Varying an antibody Fv against a MoaD family protein

A phenylalanine on a beta strand of the target, a MoaD family protein from Acidilobus, marked the spot where both chains of the starting antibody met its surface. All structures and outcomes here were computed rather than measured, so experiments might show different effects on binding.

Target sequence: MRVTVLFGGQLAEAAGVHREELELPEGSSLADLLGELGRIHGPRLTSAMAGRVLVLVNGRSAEPSRAGEVRLSDGDFISILPPVSGGLT

Starting design: VH: QVQLQQSGPRLVRPSQTLSLTCAISGDSLTRRNREWSWIRQSPSRGLEWLGRTTWRGRWEDDYAVSVKSRITVNPDTSRNQFTLQLNSVTPEDTALYYCARLINGGGRPHFAFAYWGQGTLVTVSS VL: QSALTQPASVSGSPGQSITISCTGTSSDVDFGDFVSWYQQHPDKAPKVLLYEVDERPSGVSSRFSGSKSGNTASLTISGLQAEDQADYHCSSINIFFRAVFGGGTKLTVL

A model of the two together, with the target as the first chain:
């Protein structure tokens, strides 16, 4: 399955791109995606993500601590952002 | 060529349901990376996105907060068309209504409404 | 109230350049590069001029250019022509993947 990852703010700088497409096995979780991003982009991204980040799946907030419970589907958009002040959700 | 053709009544009474249809040619509702949206325009509010439906292996909908309690966008795959249903209308719902397609992958322009229906002016009045 | 703020009107003379601003919140505008601009002549549907801040669709004149800094996007029209007289709308896809629009700008070519 194919998903699109969107990086905001300092996370885009750490990844070197604002957007990328990834191929994942069918049934992959958000945790699998986050692990794959760490493998692809290395310590620059994993260090940036070690702080607080906001993760959205198709515009809906997802708890990073529960990422293994979040199933992804073909065509999903995953946004990874620094914390946003004012009015989330 | 992709074309969006709108139909539906142009006069609706207050408290009733506004229903509009958008027929699609040159594309398919079940193609991925398409968002099928309704947008309205009035002199006082300008362009206002109302909501969308999208195919992701199942139909997923999202709506503007301002109309979320009253709106439904429904796909009809057998006719390759989608509808707007806006309940409990008031004169403030008087506007020019458009359907539009946004592509979020597999084509260009990305994240923009490149194809619009012809528009339907709906008047809500006694 | 529109989610994005545009000036209500702007004017210019043929051959001049003009700029139309579009300002919103960080969640509406600065989240990503999803700003688009639309030209609308009377009694016609909007036509996309720019997408992803500064990309031009095929068939759109290079006189139209875009930029974004922080929460503000800009449309610049260089070499202003009489047929540029129209309404101009900015739009963005926000962090919830919902489209938001500006209030529109009426451009008058004097």
């Amino acid at each position: 399955m194919r998903v699109t990852v969107l990086f905001g703010g300092q996370l885009a700088e750490a990844a070197g791109v604002h957007r990328e497409e990834l191929e994942l096995p069918e049934g992959s979780s958000l945790a699998d995606l986050l692990g794959e991003l760490g493998r692809i982009h290395g310590p620059r991204l994993t260090s940036a993500m070690a702080g607080r980040v906001l993760v959205l799946v198709n515009g809906r907030s997802a708890e990073p601590s529960r990422a293994g419970e979040v199933r992804l589907s073909d065509g999903d958009f995953i946004s990874i952002l620094p914390p946003v002040s004012g009015g989330l959700t | 060529q992709v074309q969006l053709q709108q139909s539906g009544p142009r006069l609706v009474r207050p408290s009733q349901t506004l229903s509009l249809t958008c027929a699609i040619s040159g594309d398919s509702l079940t193609r991925r990376n398409r968002e099928w949206s309704w947008i309205r325009q009035s002199p006082s509010r300008g362009l206002e996105w109302l909501g969308r439906t999208t195919w992701r292996g199942r139909w997923e909908d999202d709506y503007a907060v301002s109309v979320k309690s009253r709106i439904t966008v429904n796909p009809d795959t057998s006719r390759n068309q989608f509808t707007l249903q806006l309940n409990s209308v008031t004169p403030e719902d008087t506007a020019l209504y458009y359907c539009a397609r946004l592509i979020n992958g597999g084509g260009r322009p990305h994240f923009a409404f490149a194809y619009w229906g012809q528009g339907t002016l709906v008047t809500v009045s006694s | 109230q529109s989610a994005l703020t545009q000036p209500a009107s702007v004017s210019g003379s043929p051959g001049q350049s003009i700029t139309i601003s579009c300002t919103g919140t960080s969640s509406d505008v600065d989240f990503g590069d999803f700003v688009s601009w639309y030209q609308q002549h009377p009694d016609k549907a909007p036509k996309v001029l720019l997408y992803e801040v500064d990309e031009r669709p095929s068939g759109v004149s290079s006189r139209f250019s875009g930029s974004k800094s922080g929460n503000t996007a800009s449309l610049t029209i260089s070499g202003l022509q009489a047929e540029d007289q129209a309404d101009y709308h900015c739009s963005s896809i926000n962090i919830f993947f919902r489209a938001v629009f500006g209030g529109g700008t009426k451009l008058t070519v004097l």

Numbering runs sequentially along each chain, not by an antibody scheme, and antibody residues are labelled VH or VL. At the start, that phenylalanine, target F77, lay against VH N104 and VH F111 of CDR-H3 and VL F97 of CDR-L3. VL F34 and VL F97 covered target L6, VL F31 and VL I95 met target L81, and VL E52 formed a salt bridge with target R19.

Step 1, VH H110→R in CDR-H3, was strongly favored by the calculation over the start. The histidine had made no consistent contact, and the arginine ended up near target R19. Neighbouring positive charges normally repel, so the contacts did not explain the gain. The variant became the running best.

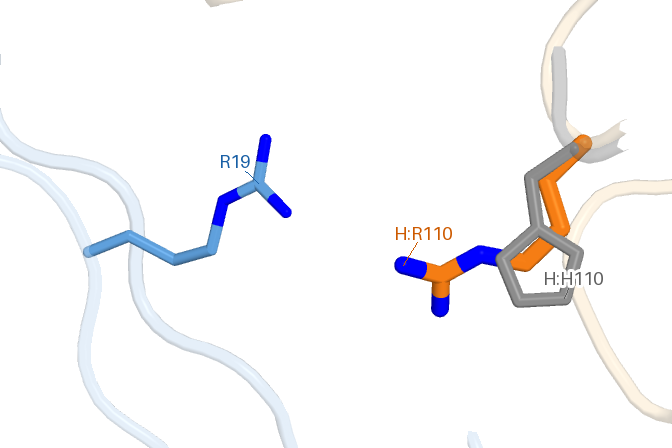
VH H110→R beside target R19, with the old binder laid onto the new pose; in close-ups the old side chain is gray, the new one orange and target residues blue. In every panel, a dashed line is a polar contact in that particular model; the text counts only contacts that most of the models share.

Step 2, VH F111→V + VL R98→L, was disfavored and set aside. The phenylalanine had rested on target F77, a contact the shorter valine lost, while VL position 98 had no lasting partner either way. The pose shifted, and salt bridges to target D76 and R60 replaced the one to target R19. Lost packing was a plausible cause, though the mutations were not separated.

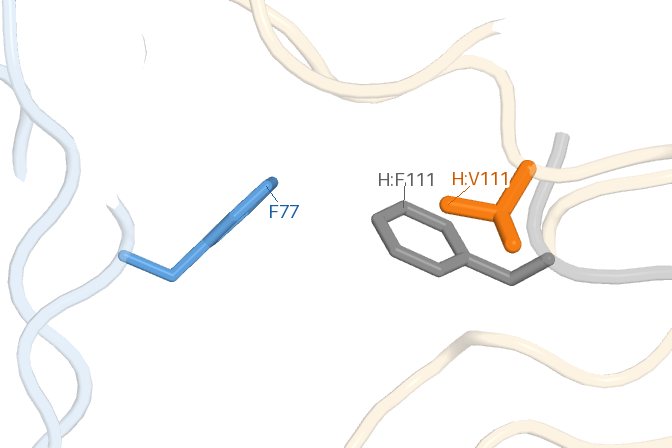
VH F111→V with target F77.

In step 3, the calculation strongly favored VL G32→L + VL F96→Y. Glycine had offered no side chain, whereas leucine reached from CDR-L1 to target L6, a natural nonpolar pairing. The tyrosine kept the old ring's contact with target L56 but not L88. VL F31 also moved from target L6 and S79 toward P82 and V84. The added leucine may have helped, but the credit belonged to the pair, and both were carried forward.

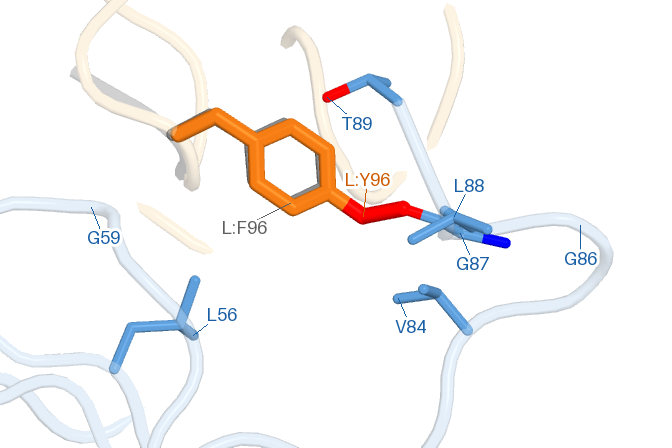
VL F96→Y with target residues including L56, V84 and L88.

Step 4, VL F34→R in CDR-L1, was strongly disfavored and dropped. The phenylalanine had lain on target L6, and with arginine the antibody could not be placed reliably. A charged group probably suited this nonpolar spot poorly.

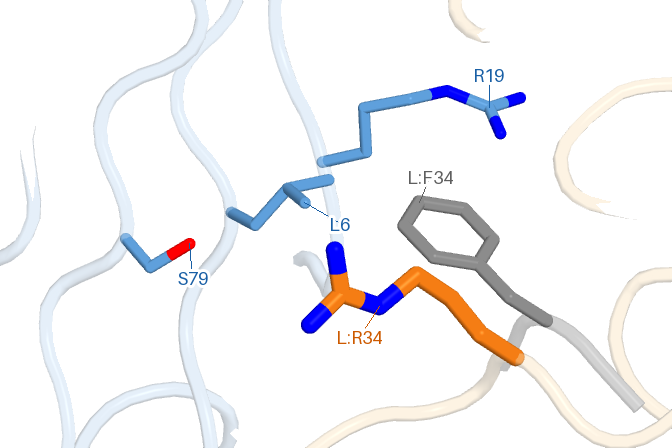
VL F34→R with target L6, R19 and S79.

The calculation was about indifferent to step 5, VH F111→L, so the running best stood. Leucine only grazed target F77, where the ring had sat firmly, and VH N104 lost its contact there too. A fairly large aliphatic side chain apparently sufficed at this position.

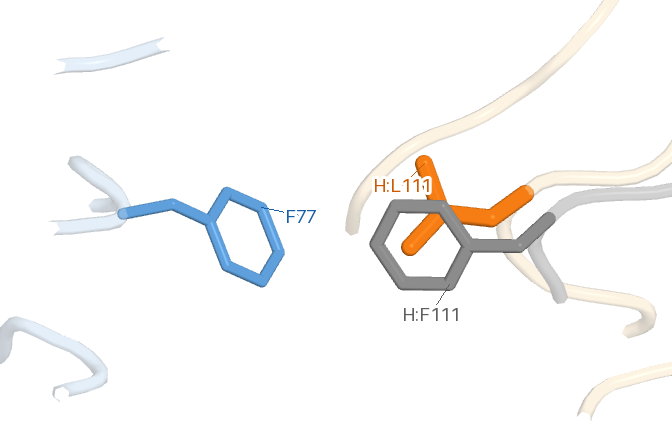
VH F111→L with target F77.

Step 6, VH F111→Y, was disfavored and not kept. Unlike phenylalanine, tyrosine merely brushed target F77, and the pose shifted, separating VH N104 from target F77 and VH R56 from target N58. Since leucine had been tolerated with similarly light contact, the likelier problem was accommodating the added hydroxyl.

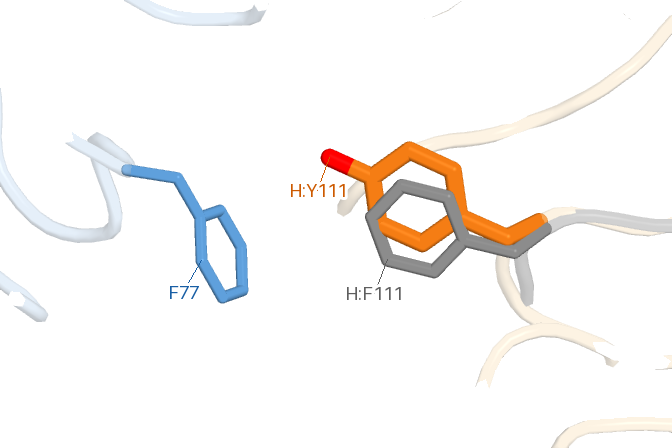
VH F111→Y with target F77, the old binder laid onto the new pose.

Step 7 brought VL I95→T + VL R98→S, which the calculation strongly disfavored, leaving the running best unchanged. Threonine retained the isoleucine's contact with target L81, added target L6 and made a backbone hydrogen bond to target S79. VL position 98 still had no stable partner. However, the pose moved, and VL F31 came away from target L81 and P82. The new contacts seemingly failed to repay the packing lost elsewhere.

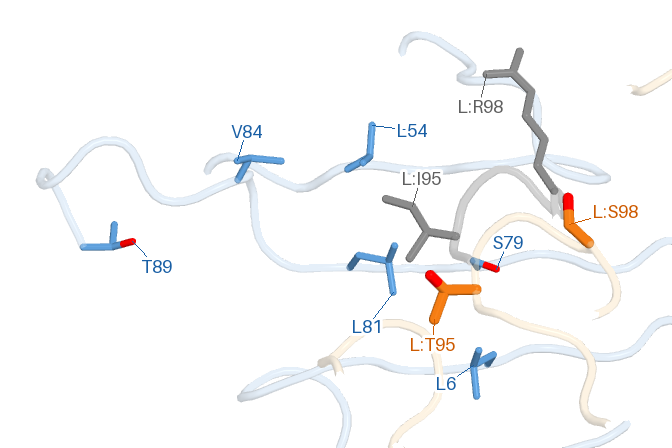
VL I95→T + VL R98→S with target residues including L6, S79 and L81.

Step 8, VL D30→G + VL Y96→F, was favored and became the running best. Neither residue at VL position 30 engaged the target consistently, and both rings at VL position 96 lay on target L56. Elsewhere, VL F97 lost its contact with target L6. The contacts offered no clear explanation, although glycine might have eased the conformation of CDR-L1.

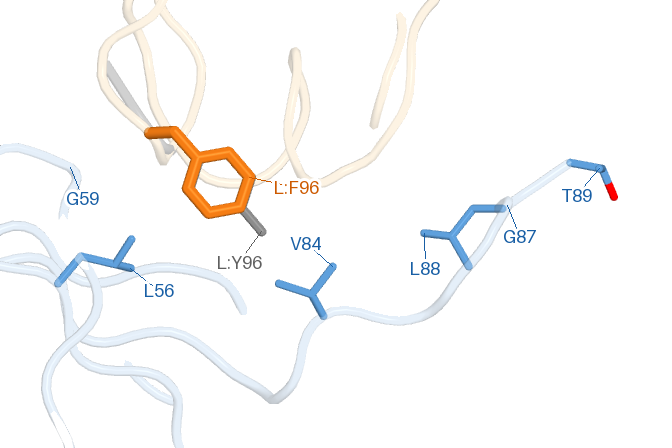
VL Y96→F with target residues including L56, V84 and L88.

In step 9, VL F31→L + VL F97→Q was disfavored and discarded. Leucine held on to target L81 and P82 but lost G8, and glutamine kept target N58 but lost G59 and F77. Flat rings can lie close against the backbone that glycines expose, which may be why the phenylalanines did better.

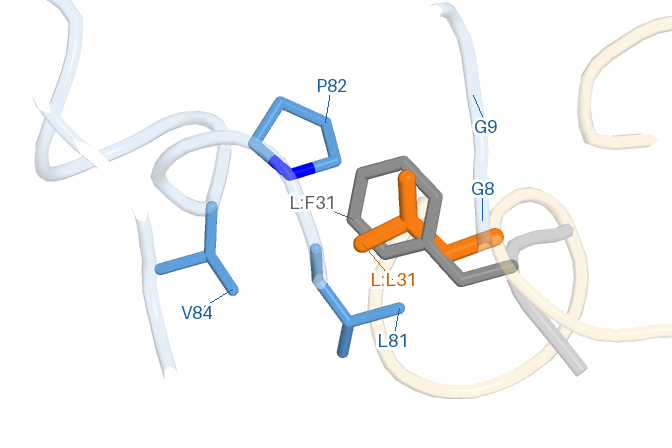
VL F31→L with target residues including G8, L81 and P82.

The calculation strongly disfavored step 10, VL I95→T + VL F97→H, and neither mutation was retained. The isoleucine had touched target L81 and the phenylalanine target N58, G59 and F77, but the variant gave no trustworthy pose. Making CDR-L3 more polar presumably weakened its fit.

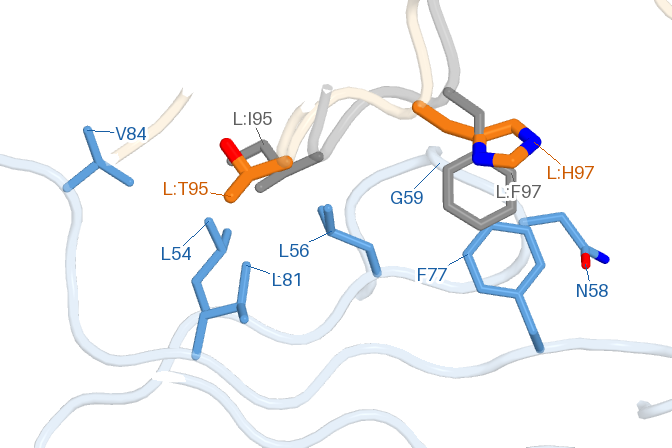
VL I95→T + VL F97→H with target residues including N58, G59, F77 and L81.

Step 11, VH R110→K + VL F97→I, was strongly disfavored and also dropped. Lysine lacked the arginine's closeness to target R19 and found no regular partner. Isoleucine lost target F77 and only skimmed N58 and G59, while VL I95 replaced VL F96 on target L56. Hydrophobicity alone may not have sufficed at VL position 97, though the lysine could have contributed.

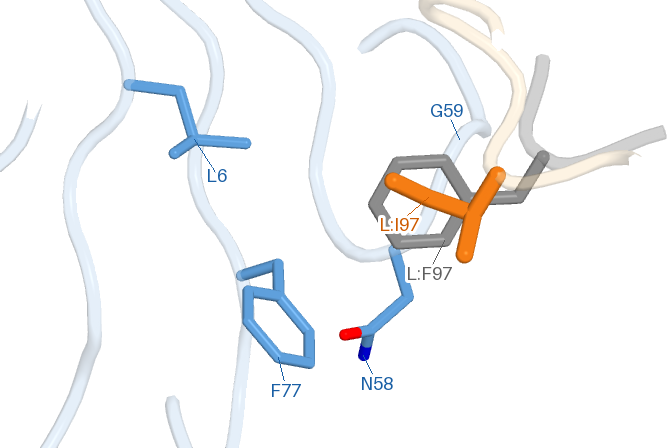
VL F97→I with target L6, N58, G59 and F77.

Step 12, VH F111→Y + VL L32→Q, was disfavored, and the running best held. Both new residues kept the old contacts, with target F77 and L6 respectively, and glutamine added hydrogen bonds to the backbone of target F7 and H18. Meanwhile VL F31 lost target P82 and VL F97 lost target N58. Polar groups give up water to form such bonds, so their net benefit can be small.

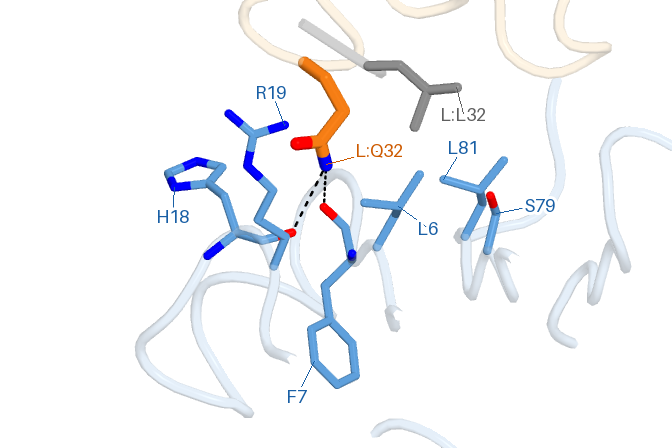
VL L32→Q with target residues including L6, F7 and H18.

In step 13, the calculation strongly disfavored VL F97→N, which was not kept. Without the ring that had spanned target N58, G59 and F77, no dependable pose emerged. This single mutation isolated the position, suggesting that a small polar amide could not replace a broad aromatic face there.

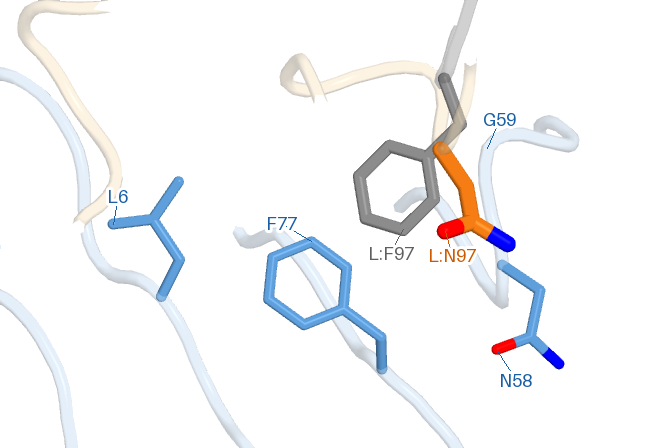
VL F97→N with target L6, N58, G59 and F77.

Step 14, VH R56→E + VL F31→W, was strongly disfavored and set aside. The CDR-H2 arginine had leaned on target N58 and the phenylalanine on target G8, L81 and P82, but the variant's placement was uncertain. The charge reversal, the bulkier ring or both could have been responsible.

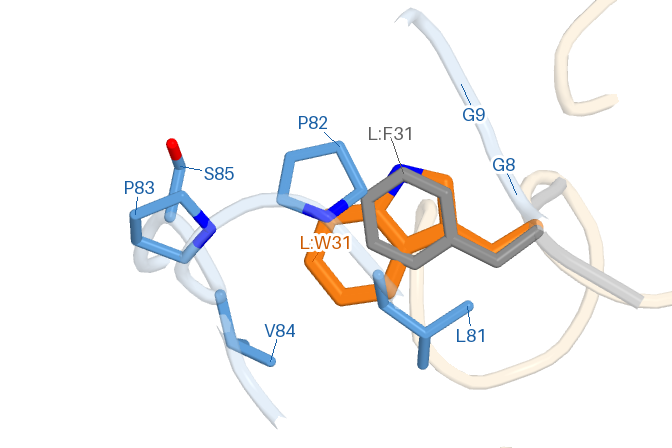
VL F31→W with target residues including G8, L81 and P82, the variant laid onto the earlier design's pose.

Step 15 applied VH F111→Y alone to the current running best, where it was strongly disfavored and dropped. Tyrosine traded the packing on target F77 for a hydrogen bond to target R19, as though its hydroxyl drew the ring away. The milder loss in step 12 hinted that VL Q32 had cushioned this mutation.

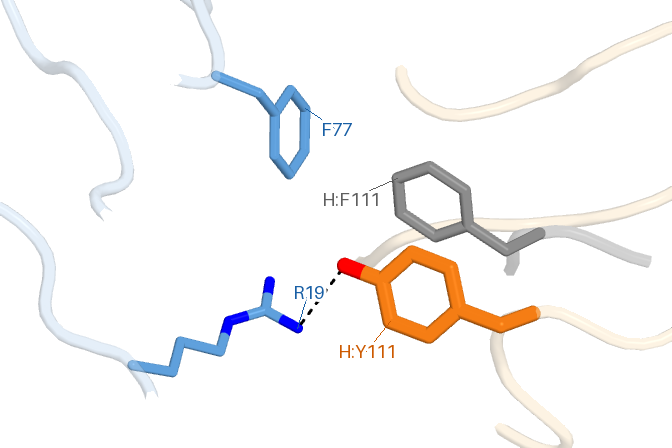
VH F111→Y with target R19 and F77.

Step 16, VH R110→H + VL L32→Y, came out about level, so the running best stayed. Histidine no longer sat near target R19, while tyrosine kept the leucine's contact with target L6 and added a hydrogen bond to target S79. Given step 1, the tyrosine may have offset the loss of arginine, but it was not tested alone.

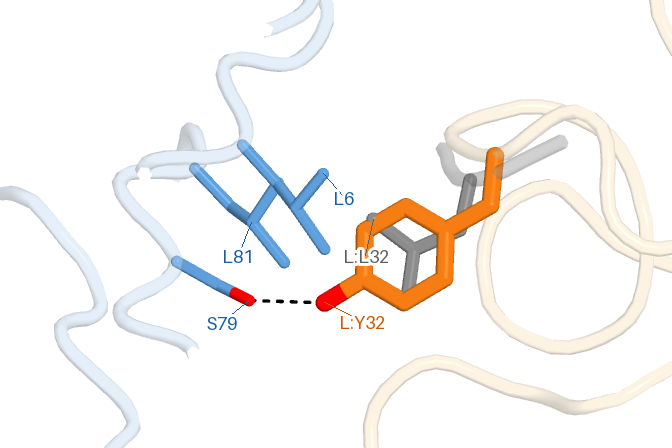
VL L32→Y with target L6, S79 and L81.

The overall best was the design from step 8, carrying VH H110→R + VL D30→G + VL G32→L, with VL position 96 back at phenylalanine. The calculation strongly favored it over the start, and its interface was predicted with confidence.

Final design: VH: QVQLQQSGPRLVRPSQTLSLTCAISGDSLTRRNREWSWIRQSPSRGLEWLGRTTWRGRWEDDYAVSVKSRITVNPDTSRNQFTLQLNSVTPEDTALYYCARLINGGGRPRFAFAYWGQGTLVTVSS VL: QSALTQPASVSGSPGQSITISCTGTSSDVGFLDFVSWYQQHPDKAPKVLLYEVDERPSGVSSRFSGSKSGNTASLTISGLQAEDQADYHCSSINIFFRAVFGGGTKLTVL

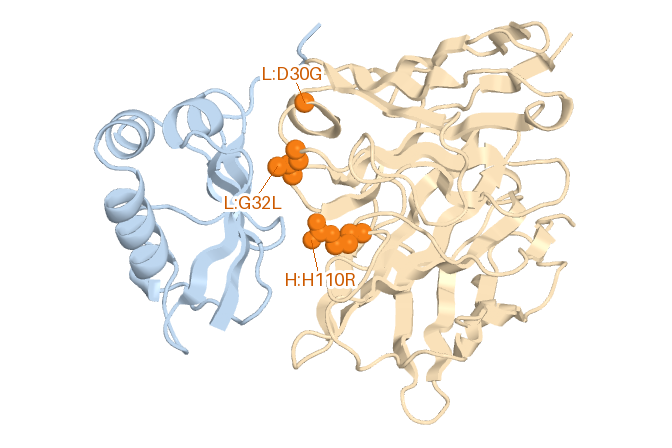
The whole final complex, with the target pale blue, the binder pale orange and side chains that differ from the start as orange spheres.

Against this target, the predictions favored a largely nonpolar binding face: phenylalanine at VL 97 across target N58, G59 and F77, phenylalanine at VL 34 on target L6, and phenylalanine or leucine at VH 111 beside target F77. Paired mutations suggested, less firmly, keeping VL F31 and VL I95 on target L81, a ring at VL 96 on target L56, and a substantial side chain such as leucine or tyrosine at VL 32. Arginine was preferred to histidine at VH 110, for reasons the contacts left open. The predictions argued against tyrosine at VH 111, arginine at VL 34 and smaller or more polar replacements at VL 97, and they did not reward new hydrogen bonds that came at the expense of existing packing.